# Mutating a minibinder against a bacterial TIGR00725 family protein

A tyrosine at the start of a helix offers both its ring and its backbone to a binder at this site on a bacterial TIGR00725 family protein. Beside it runs a largely nonpolar surface bordered by polar and charged residues.

Target sequence: MLGRTMSRIIQVVVIGNNFASPGDKKLAYETGKIIGESGALLITGGKQGVMKHSSRGAKDVGGLVLSILPDSGLEDANEYSDFVIPTGIGYARNLVNVLAGDLVVAIGGGAGTLSELAYAWQFDKLIFAFTCSGWSQQLAERKKVDDKRKKEIISIDTMDDFERQYFDWLNSMIKKGHTTIQSKIHK

Starting binder: SEYRKFEGKGLKAYLEYLEEKSQDALNIFISFVAEAPSSAADKAEQQQIIKDRRALIEAFRRAAQQ

Structure prediction before any mutation:
């Protein structure tokens, strides 16, 4: 085959505050655009703030979005969701969200985001954490939650830094045999 | 993946692993929120997170016993 292997689509989880500052909304949007352009599946909690604006960014460039909700209804997802899983398990949904990612990207965030970062750490996920605000900033500065794993949290200072590190990682995943969505434009 | 570490040991062992990791993650969360200033709204959200995550941990525990 033309460089493709039998493997699944690369999945990137974006986490962040339901009530995001204008700056965090802008970072979320640009992050979502990059993920969507790359052809990875964007996964979020399907709600507002960072989740909504990263989803909007992916949709604006023809990317696909999976929303994993704490709620029980399909209609509870924001309008930028292509696929919706209404788990109905409240904040326990954060485990499902984190486990779904090959990469977890954190943009700011409060208690819900911290709980997802704790899962991501314990389940040995690669974590990109923006230094912009909130718990993503604090954990990016610490680099480690504890000494129980070697892989540090990767600090992301700017969108240029995100793009460079994201594509380095994405290309490594492709070399390992994972794939991206080849075409998502139906116009 | 984490699931492959338990290949040959059965579903029970994997469910016990999920319970343990989820409890450790909850303990991390509790310790960090205890160190940080928080509003009344933040505290309410924190308590709901703890409640929902304890329910999930119990679900793993029950499933491992079946």
């Amino acid at each position: 085959m033309l460089g493709r292997t039998m493997s699944r689509i690369i999945q990137v989880v974006v986490i962040g505050n339901n009530f995001a500052s204008p700056g965090d909304k802008k970072l979320a949007y640009e992050t979502g655009k990059i993920i969507g352009e790359s052809g990875a599946l964007l996964i979020t909690g399907g709600k507002q703030g960072v989740m909504k604006h990263s989803s909007r960014g992916a949709k604006d460039v023809g990317g696909l979005v999976l929303s994993i909700l704490p709620d029980s209804g399909l209609e509870d997802a924001n309008e930028y969701s292509d696929f919706v899983i209404p788990t109905g398990i409240g904040y326990a949904r954060n485990l499902v969200n984190v486990l779904a990612g090959d990469l977890v990207v954190a943009i700011g965030g409060g208690a819900g985001t911290l709980s997802e970062l704790a899962y991501a750490w314990q389940f040995d996920k690669l974590i990109f954490a923006f230094t912009c605000s909130g718990w993503s900033q604090q954990l990016a500065e610490r680099k480690k939650v504890d000494d129980k794993r070697k892989k540090e949290i990767i600090s992301i200072d700017t969108m240029d830094d995100f793009e460079r590190q994201y594509f380095d990682w994405l290309n490594s995943m492709i070399k390992k045999g994972h794939t991206t969505i080849q075409s998502k434009i139906h116009k | 993946s984490e699931y492959r570490k338990f290949e040959g040991k059965g579903l029970k062992a994997y469910l016990e692993y999920l319970e343990e990791k989820s409890q450790d993650a909850l303990n991390i969360f509790i310790s960090f929120v205890a160190e940080a200033p928080s509003s009344a709204a933040d505290k309410a959200e924190q308590q709901q997170i703890i409640k929902d995550r304890r329910a999930l941990i119990e679900a793993f525990r029950r499933a491992a016993q079946q």

The binder has 66 residues and uses two helices. Helix 2 lies against that tyrosine, the target's Tyr91, while helix 1 stretches from the target's Phe123 to its Trp135 and Arg142. All structures and mutation effects here come from a model's predictions, not from measurement. Each candidate is built on and compared with the baseline, the best design so far.

## A25Q/F32Y/A36K/E45M

Binder Ala25 sits against target Ala118, Tyr119 and Gln122, and binder Phe32 covers the target's Leu114, Trp135, Leu139, Arg142 and Val145. Ala36, in a binder loop, grazes Trp135, while Glu45 on helix 2 hydrogen-bonds to Tyr91. What happens when all four change?

Prediction: The combination is computed to be very unfavorable, with no reliable bound arrangement. Crowding at position 25 or the loss of Glu45's hydrogen bond could contribute, but neither is isolated here.

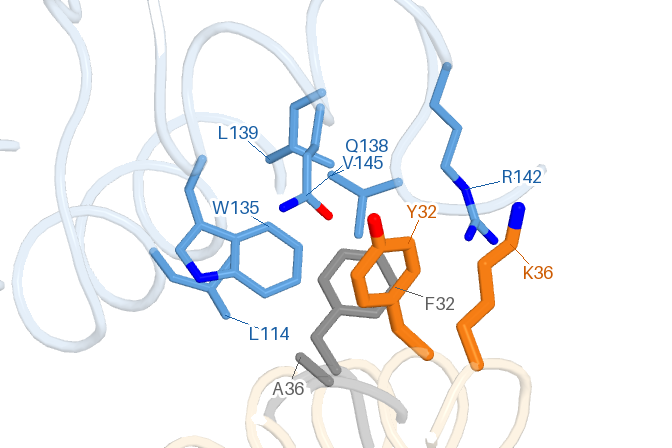
F32Y and A36K near target Leu114, Trp135 and Arg142, with old side chains gray, new ones orange and target residues blue. Each close-up shows one of several predicted models, with close polar atoms joined by dashes; the discussion ignores those that don't recur across predictions.

## L18R/S22T/F29I/F60L

On helix 1, Leu18 touches target Phe123, Ser22 only skims the surface, and Phe29 rests on target Ala111, Leu114 and Ser115. On helix 2, Phe60 meets target Leu95. How does replacing them together fare?

Prediction: This candidate is predicted to bind far worse, and the model cannot place it with confidence. Removing two aromatic rings and putting a charge beside Phe123 plausibly weakens nonpolar packing in several places.

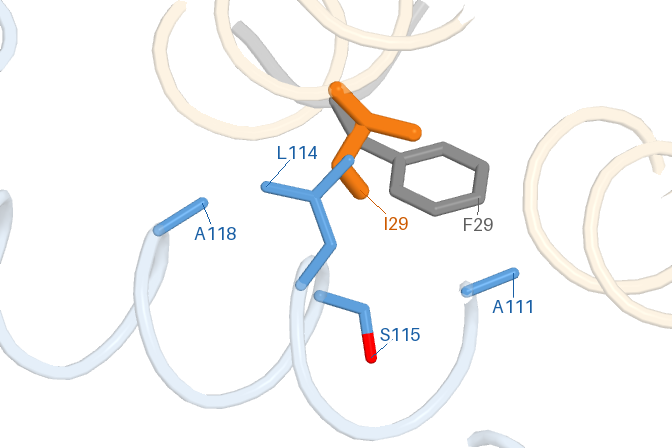
F29I beside target Ala111, Leu114, Ser115 and Ala118.

## I49V

Ile49 on binder helix 2 spans target Tyr91 and Ala111. What does valine, one carbon smaller, do there?

Prediction: It is expected to hurt. Val49 keeps Tyr91 but no longer reaches Ala111, suggesting that isoleucine's extra carbon fills useful space. A new contact between binder Lys21 and target Gln122 does not make up the difference.

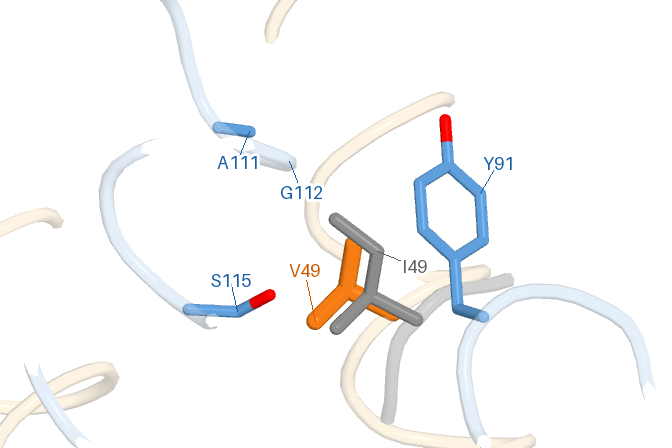
I49V with target Tyr91, Ala111, Gly112 and Ser115.

## D52Y

Binder Asp52, on helix 2, lies against target Tyr91 and hydrogen-bonds to its backbone. What if it becomes tyrosine?

Prediction: The result is a large predicted loss, without a dependable pose. A short carboxylate is well suited to accepting a backbone hydrogen bond, and a bulky ring probably cannot reproduce that geometry.

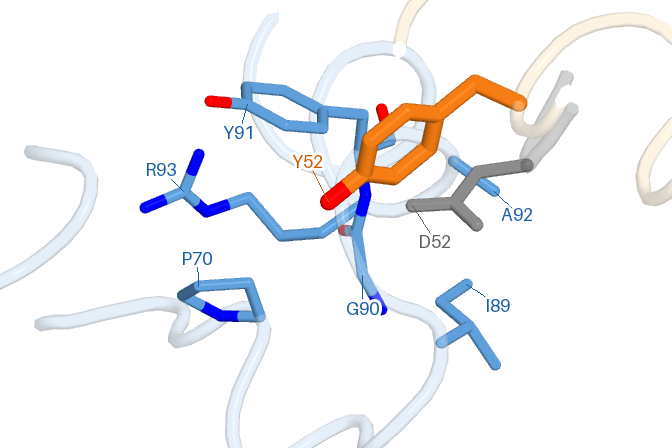
D52Y laid onto the earlier design's pose, near target Gly90, Tyr91 and Ala92.

## A25M

The methyl group of Ala25, on binder helix 1, nestles among target Ala118, Tyr119 and Gln122. How does methionine compare?

Prediction: By the model, this candidate is much less likely to bind. No convincing complex emerges, probably because the helices approach too closely here for a long side chain, even a nonpolar one.

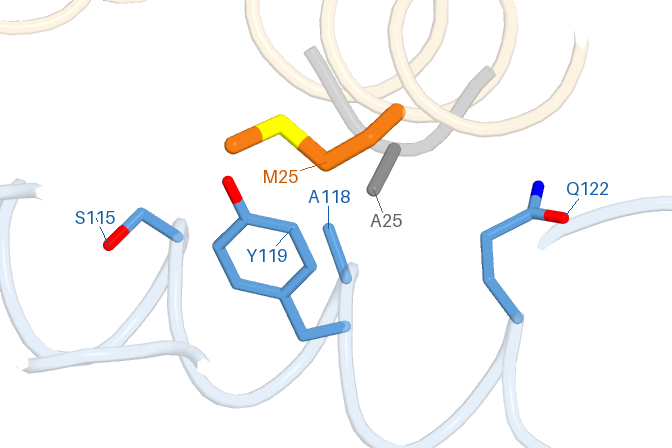
A25M among target Ser115, Ala118, Tyr119 and Gln122.

## Y3R

Tyr3 lies in the binder's N-terminal loop and makes no lasting contact with the target. Does arginine change anything?

Prediction: The mutation is computed to be favorable, and Y3R enters the baseline. Arg3 has no steady partner on the target either, so the contacts do not explain the gain.

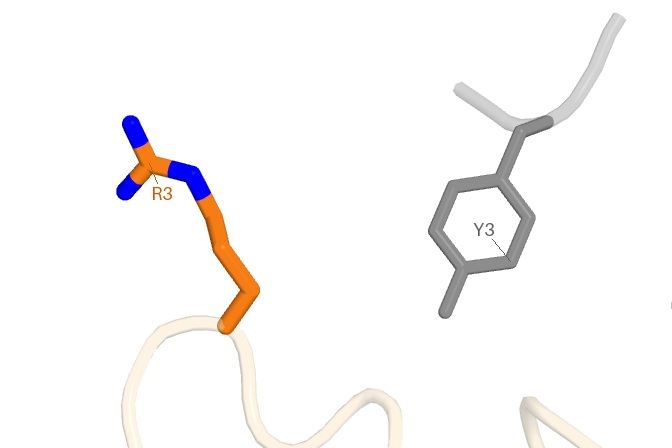
Y3R with the old binder laid onto the new pose and no target residue near enough to draw.

## A25R/I28F/F32H/D52E

Binder Ala25 and Ile28 share target Ala118 and Gln122, with Ile28 also reaching Val145. Binder Phe32 covers the patch around target Trp135, and Asp52 bonds to the target's Tyr91 backbone. What follows from mutating this set?

Prediction: Binding is predicted to be far worse, and the binder's position becomes uncertain. Arginine may crowd position 25 as methionine seems to, though a bulkier residue 28, a more polar residue 32 or a longer acid at 52 could also matter.

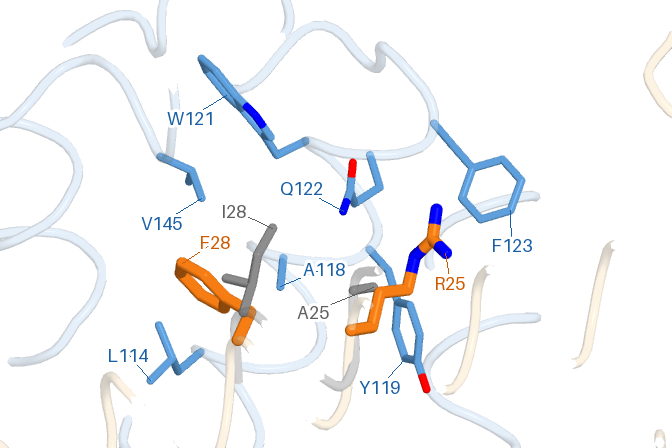
A25R and I28F near target Ala118, Tyr119, Gln122 and Val145.

## K21Y/I28V/E35R/I49E

In this baseline, binder Lys21 leans on target Phe123, Ile28 on target Ala118, Gln122 and Val145, and Ile49 on target Tyr91 and Ala111. Binder Glu35 just brushes target Arg142. How do these four mutations play out?

Prediction: They are expected to hurt badly, leaving no trustworthy pose. Glu49 would bring charge into a nonpolar contact and Arg35 could repel Arg142, but the individual effects cannot be separated.

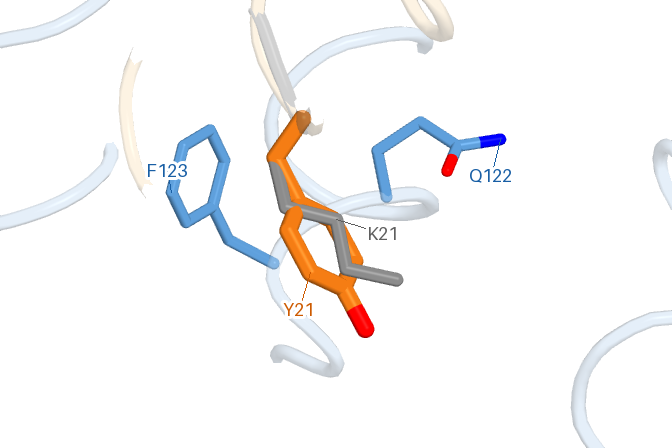
K21Y laid onto the earlier design's pose, beside target Gln122 and Phe123.

## F32L

Phe32, late in binder helix 1, contacts target Leu114, Trp135, Leu139 and Arg142. What is the effect of leucine?

Prediction: Computed binding is about the same, and the baseline stays. Leu32 retains only Leu114 and Trp135, while binder Glu35 forms a salt bridge with Arg142. Leucine appears to cover the essential part of the patch, and the bridge may offset the rest.

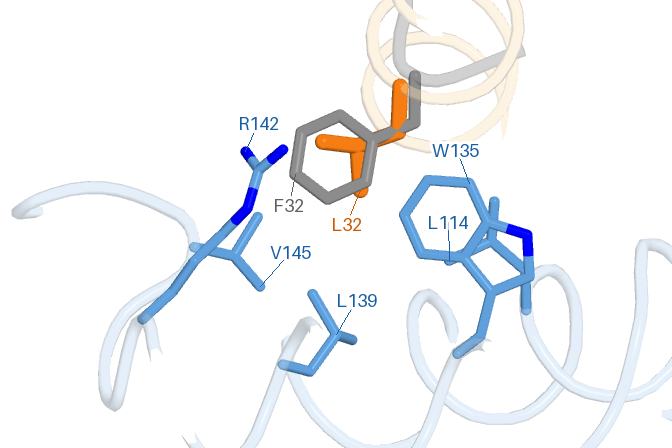
F32L against target Leu114, Trp135, Leu139 and Arg142.

## A25G/F29N/F32L/L56Y

Binder Ala25 faces target Ala118, Tyr119 and Gln122, and binder Phe29 and Phe32 both meet target Leu114. Leu56 on helix 2 touches target Ala92 and Leu95. Where does changing all four lead?

Prediction: It leads to a steep predicted loss and no well-defined complex. Since F32L alone is neutral, suspicion falls on the others: glycine can loosen a helix, asparagine removes nonpolar surface, and tyrosine may be too large at position 56.

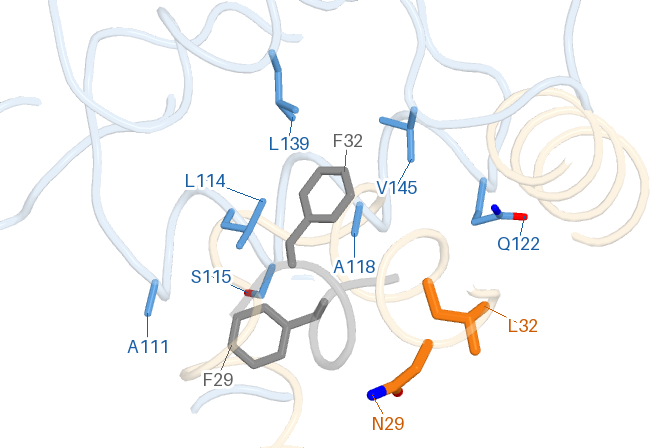
F32L and F29N laid onto the earlier design's pose, near target Ala111, Leu114, Ser115 and Leu139.

## R53H

Arg53 on binder helix 2 lies along target Tyr119 and hydrogen-bonds to it. How does histidine fare in its place?

Prediction: The candidate is predicted to bind far better, and R53H joins Y3R in the baseline. His53 preserves both interactions with Tyr119 and also touches target Tyr91. A compact ring may fit well between the tyrosines, or the benefit may come from shedding a long, charged side chain.

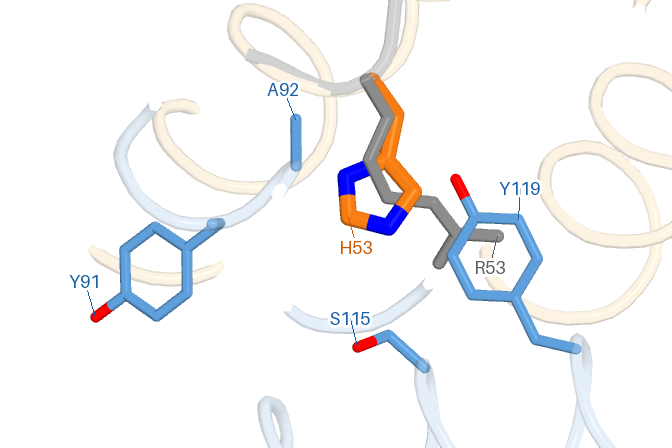
R53H with target Tyr91, Ala92, Ser115 and Tyr119.

## K21N

Lys21 on binder helix 1 rests against target Phe123. What does the shorter, uncharged asparagine do?

Prediction: Little change in binding is expected, so the mutation is not kept. Asn21 holds on to Phe123 and hydrogen-bonds to target Gln122, while binder Ile28 loses its contact with Gln122. These changes may roughly cancel.

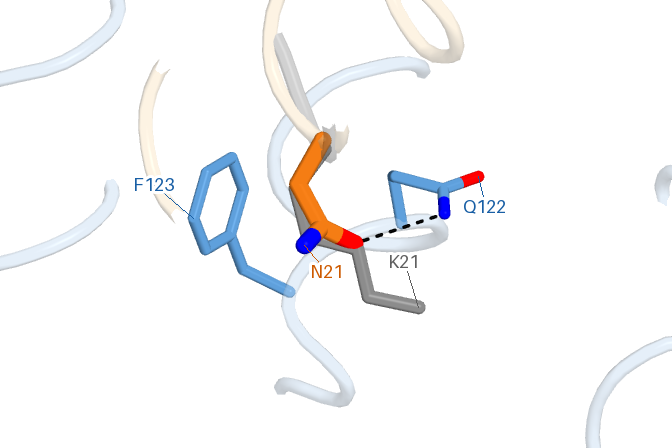
K21N beside target Gln122 and Phe123.

## A25L/E45I/I49M/D52Y

Binder Ala25 sits close to target Tyr119. On helix 2, Glu45 and Asp52 hydrogen-bond to target Tyr91, and Ile49 presses against it. What if all four positions carry large, mostly nonpolar residues?

Prediction: The set is computed to be strongly unfavorable, and the model settles on no reliable placement. D52Y is already damaging alone, and leucine at 25 probably repeats the crowding inferred for methionine.

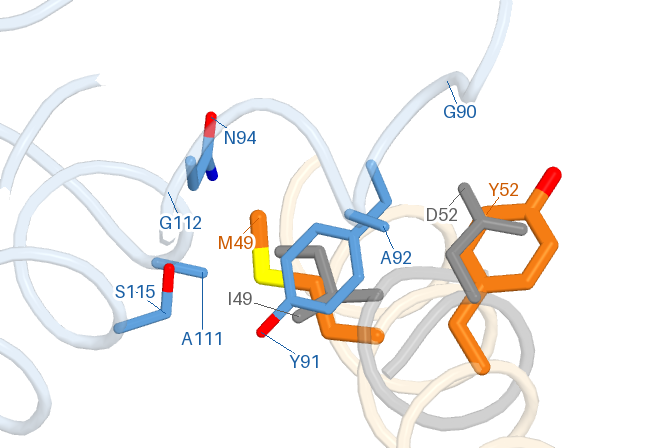
I49M and D52Y near target Gly90, Tyr91, Ala92 and Ala111.

## Q23E

Gln23 belongs to binder helix 1 but has no steady partner on the target. Does a negative charge there matter?

Prediction: The computed effect is essentially neutral, and the baseline is unchanged. Glu23 also stays out of the interface, which probably explains the tolerance.

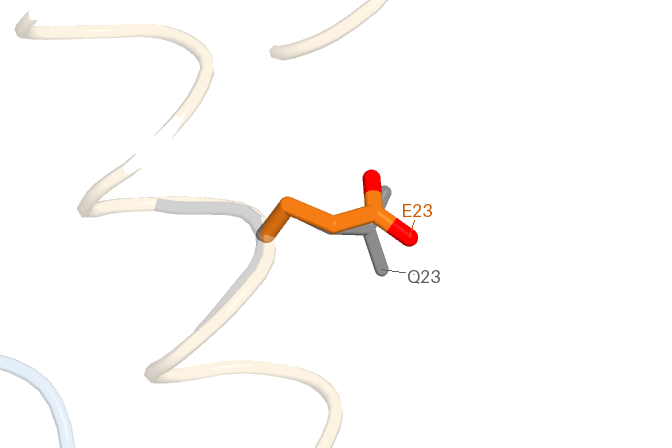
Q23E, with no target residue close enough to be shown.

## F32V

Binder Phe32 here touches target Leu114, Trp135, Leu139, Arg142 and Val145. How does valine serve this patch?

Prediction: The candidate is less likely to bind, by the model. Val32 keeps Leu114 and Trp135, just as leucine does, so the partners alone do not explain the difference. Being shorter and branched near the backbone, valine may fill the space less well and support the helix less.

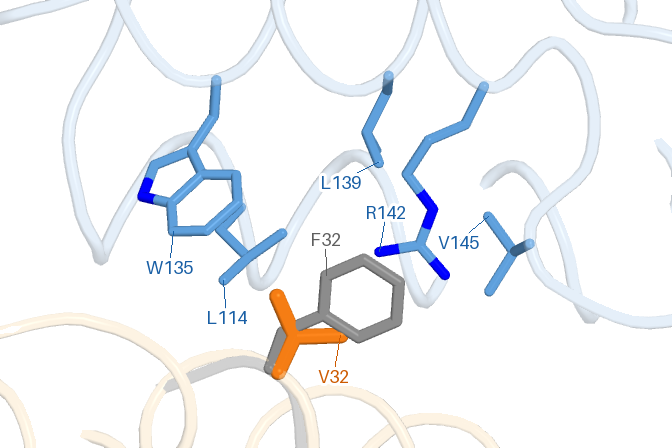
F32V against target Leu114, Trp135, Leu139 and Val145.

## K9G/K21N/F32L/H53A

Lys9 sits in a binder loop without steady target contact. Binder Lys21 touches target Phe123, Phe32 covers the target's Trp135 patch, and His53 links target Tyr91 and Tyr119. What comes of mutating them together?

Prediction: The result is a predicted gain, and all four mutations enter the baseline. Asn21 hydrogen-bonds to target Gln122, Leu32 holds target Leu114 and Trp135, and Ala53 hardly reaches Tyr119. Binder Arg4 now lies against target Asp124 and Lys148 and hydrogen-bonds to the Lys148 backbone. Meanwhile, binder Ala25 loses target Ala118, and binder Ile28 loses Gln122.

Glycine may free the loop to bring Arg4 in, but no single mutation can be credited. The tolerance of alanine suggests that the histidine ring is dispensable in this setting.

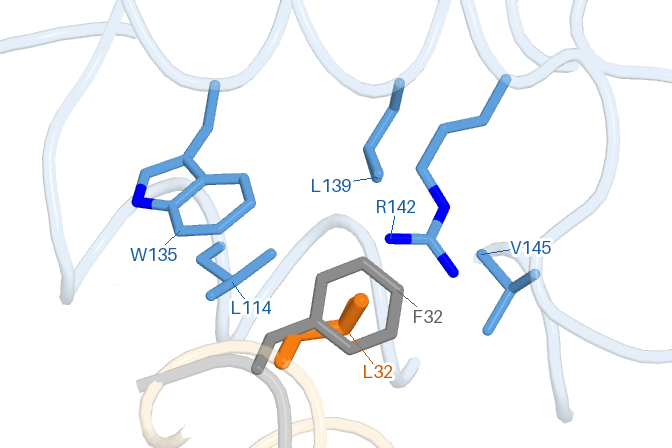
F32L with target Leu114, Trp135, Leu139, Arg142 and Val145.

## E2R

Glu2, in the binder's N-terminal loop, has no persistent target contact. What does reversing its charge do?

Prediction: Modelled binding hardly moves, and the mutation is not adopted. Arg2 finds no steady partner either, consistent with a position outside the interface.

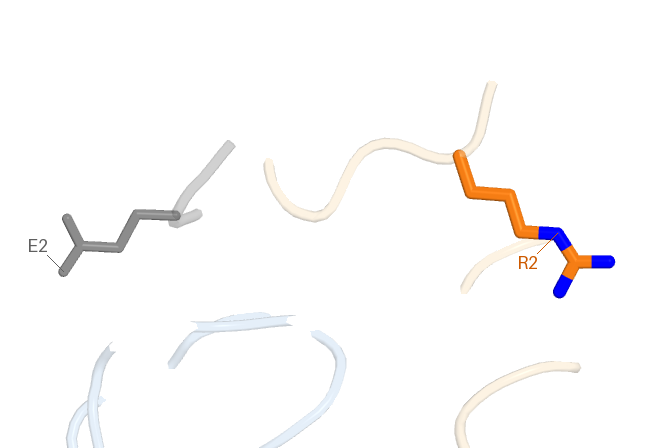
E2R with the old binder laid onto the new pose and no target residue within drawing range.

## Y3R/K9G/K21N/F32L/R53A

The best design overall carries these five differences from the start. It is predicted to bind far better than the starting binder, and its interface is modelled with confidence.

Final binder: SERRKFEGGGLKAYLEYLEENSQDALNIFISLVAEAPSSAADKAEQQQIIKDARALIEAFRRAAQQ

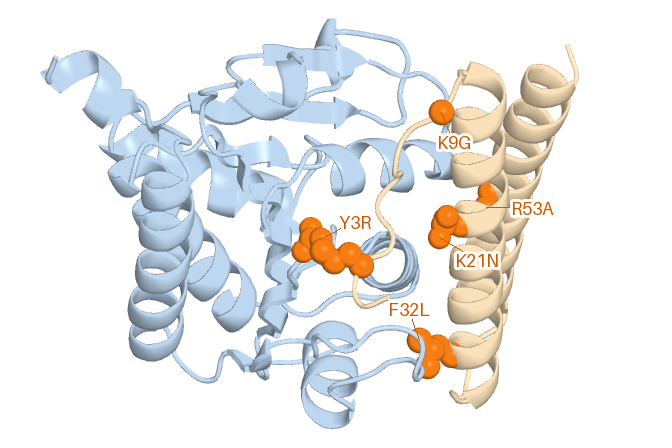
The whole final complex, with the target pale blue, the binder pale orange and side chains that differ from the start as orange spheres.

## What does this target want from a binder?

The predictions favor a close-fitting nonpolar core edged with polar bonds. On binder helix 1, that means a small Ala25 against target Tyr119 and Gln122, hydrophobic Ile28 and Phe29, and leucine or phenylalanine at 32 for target Leu114 and Trp135. Binder Tyr17 and Leu18 cover target Phe123. At the rim, binder Asn21, Glu35 and Arg4 pair with target Gln122, Arg142 and the Lys148 backbone, respectively.

On helix 2, the favored design surrounds target Tyr91 with Glu45, Gln48, a full-sized Ile49 and a backbone-bonding Asp52, while binder Leu56 and Phe60 cover target Leu95. Position 53 does better with histidine than arginine, and accepts alanine in the final combination.

The predictions argue against a long side chain at 25, an aromatic ring at 52, and valine at 32 or 49. Changes at 28, 29, 45, 56 and 60 appear only in unfavorable combinations, so their individual requirements are less certain.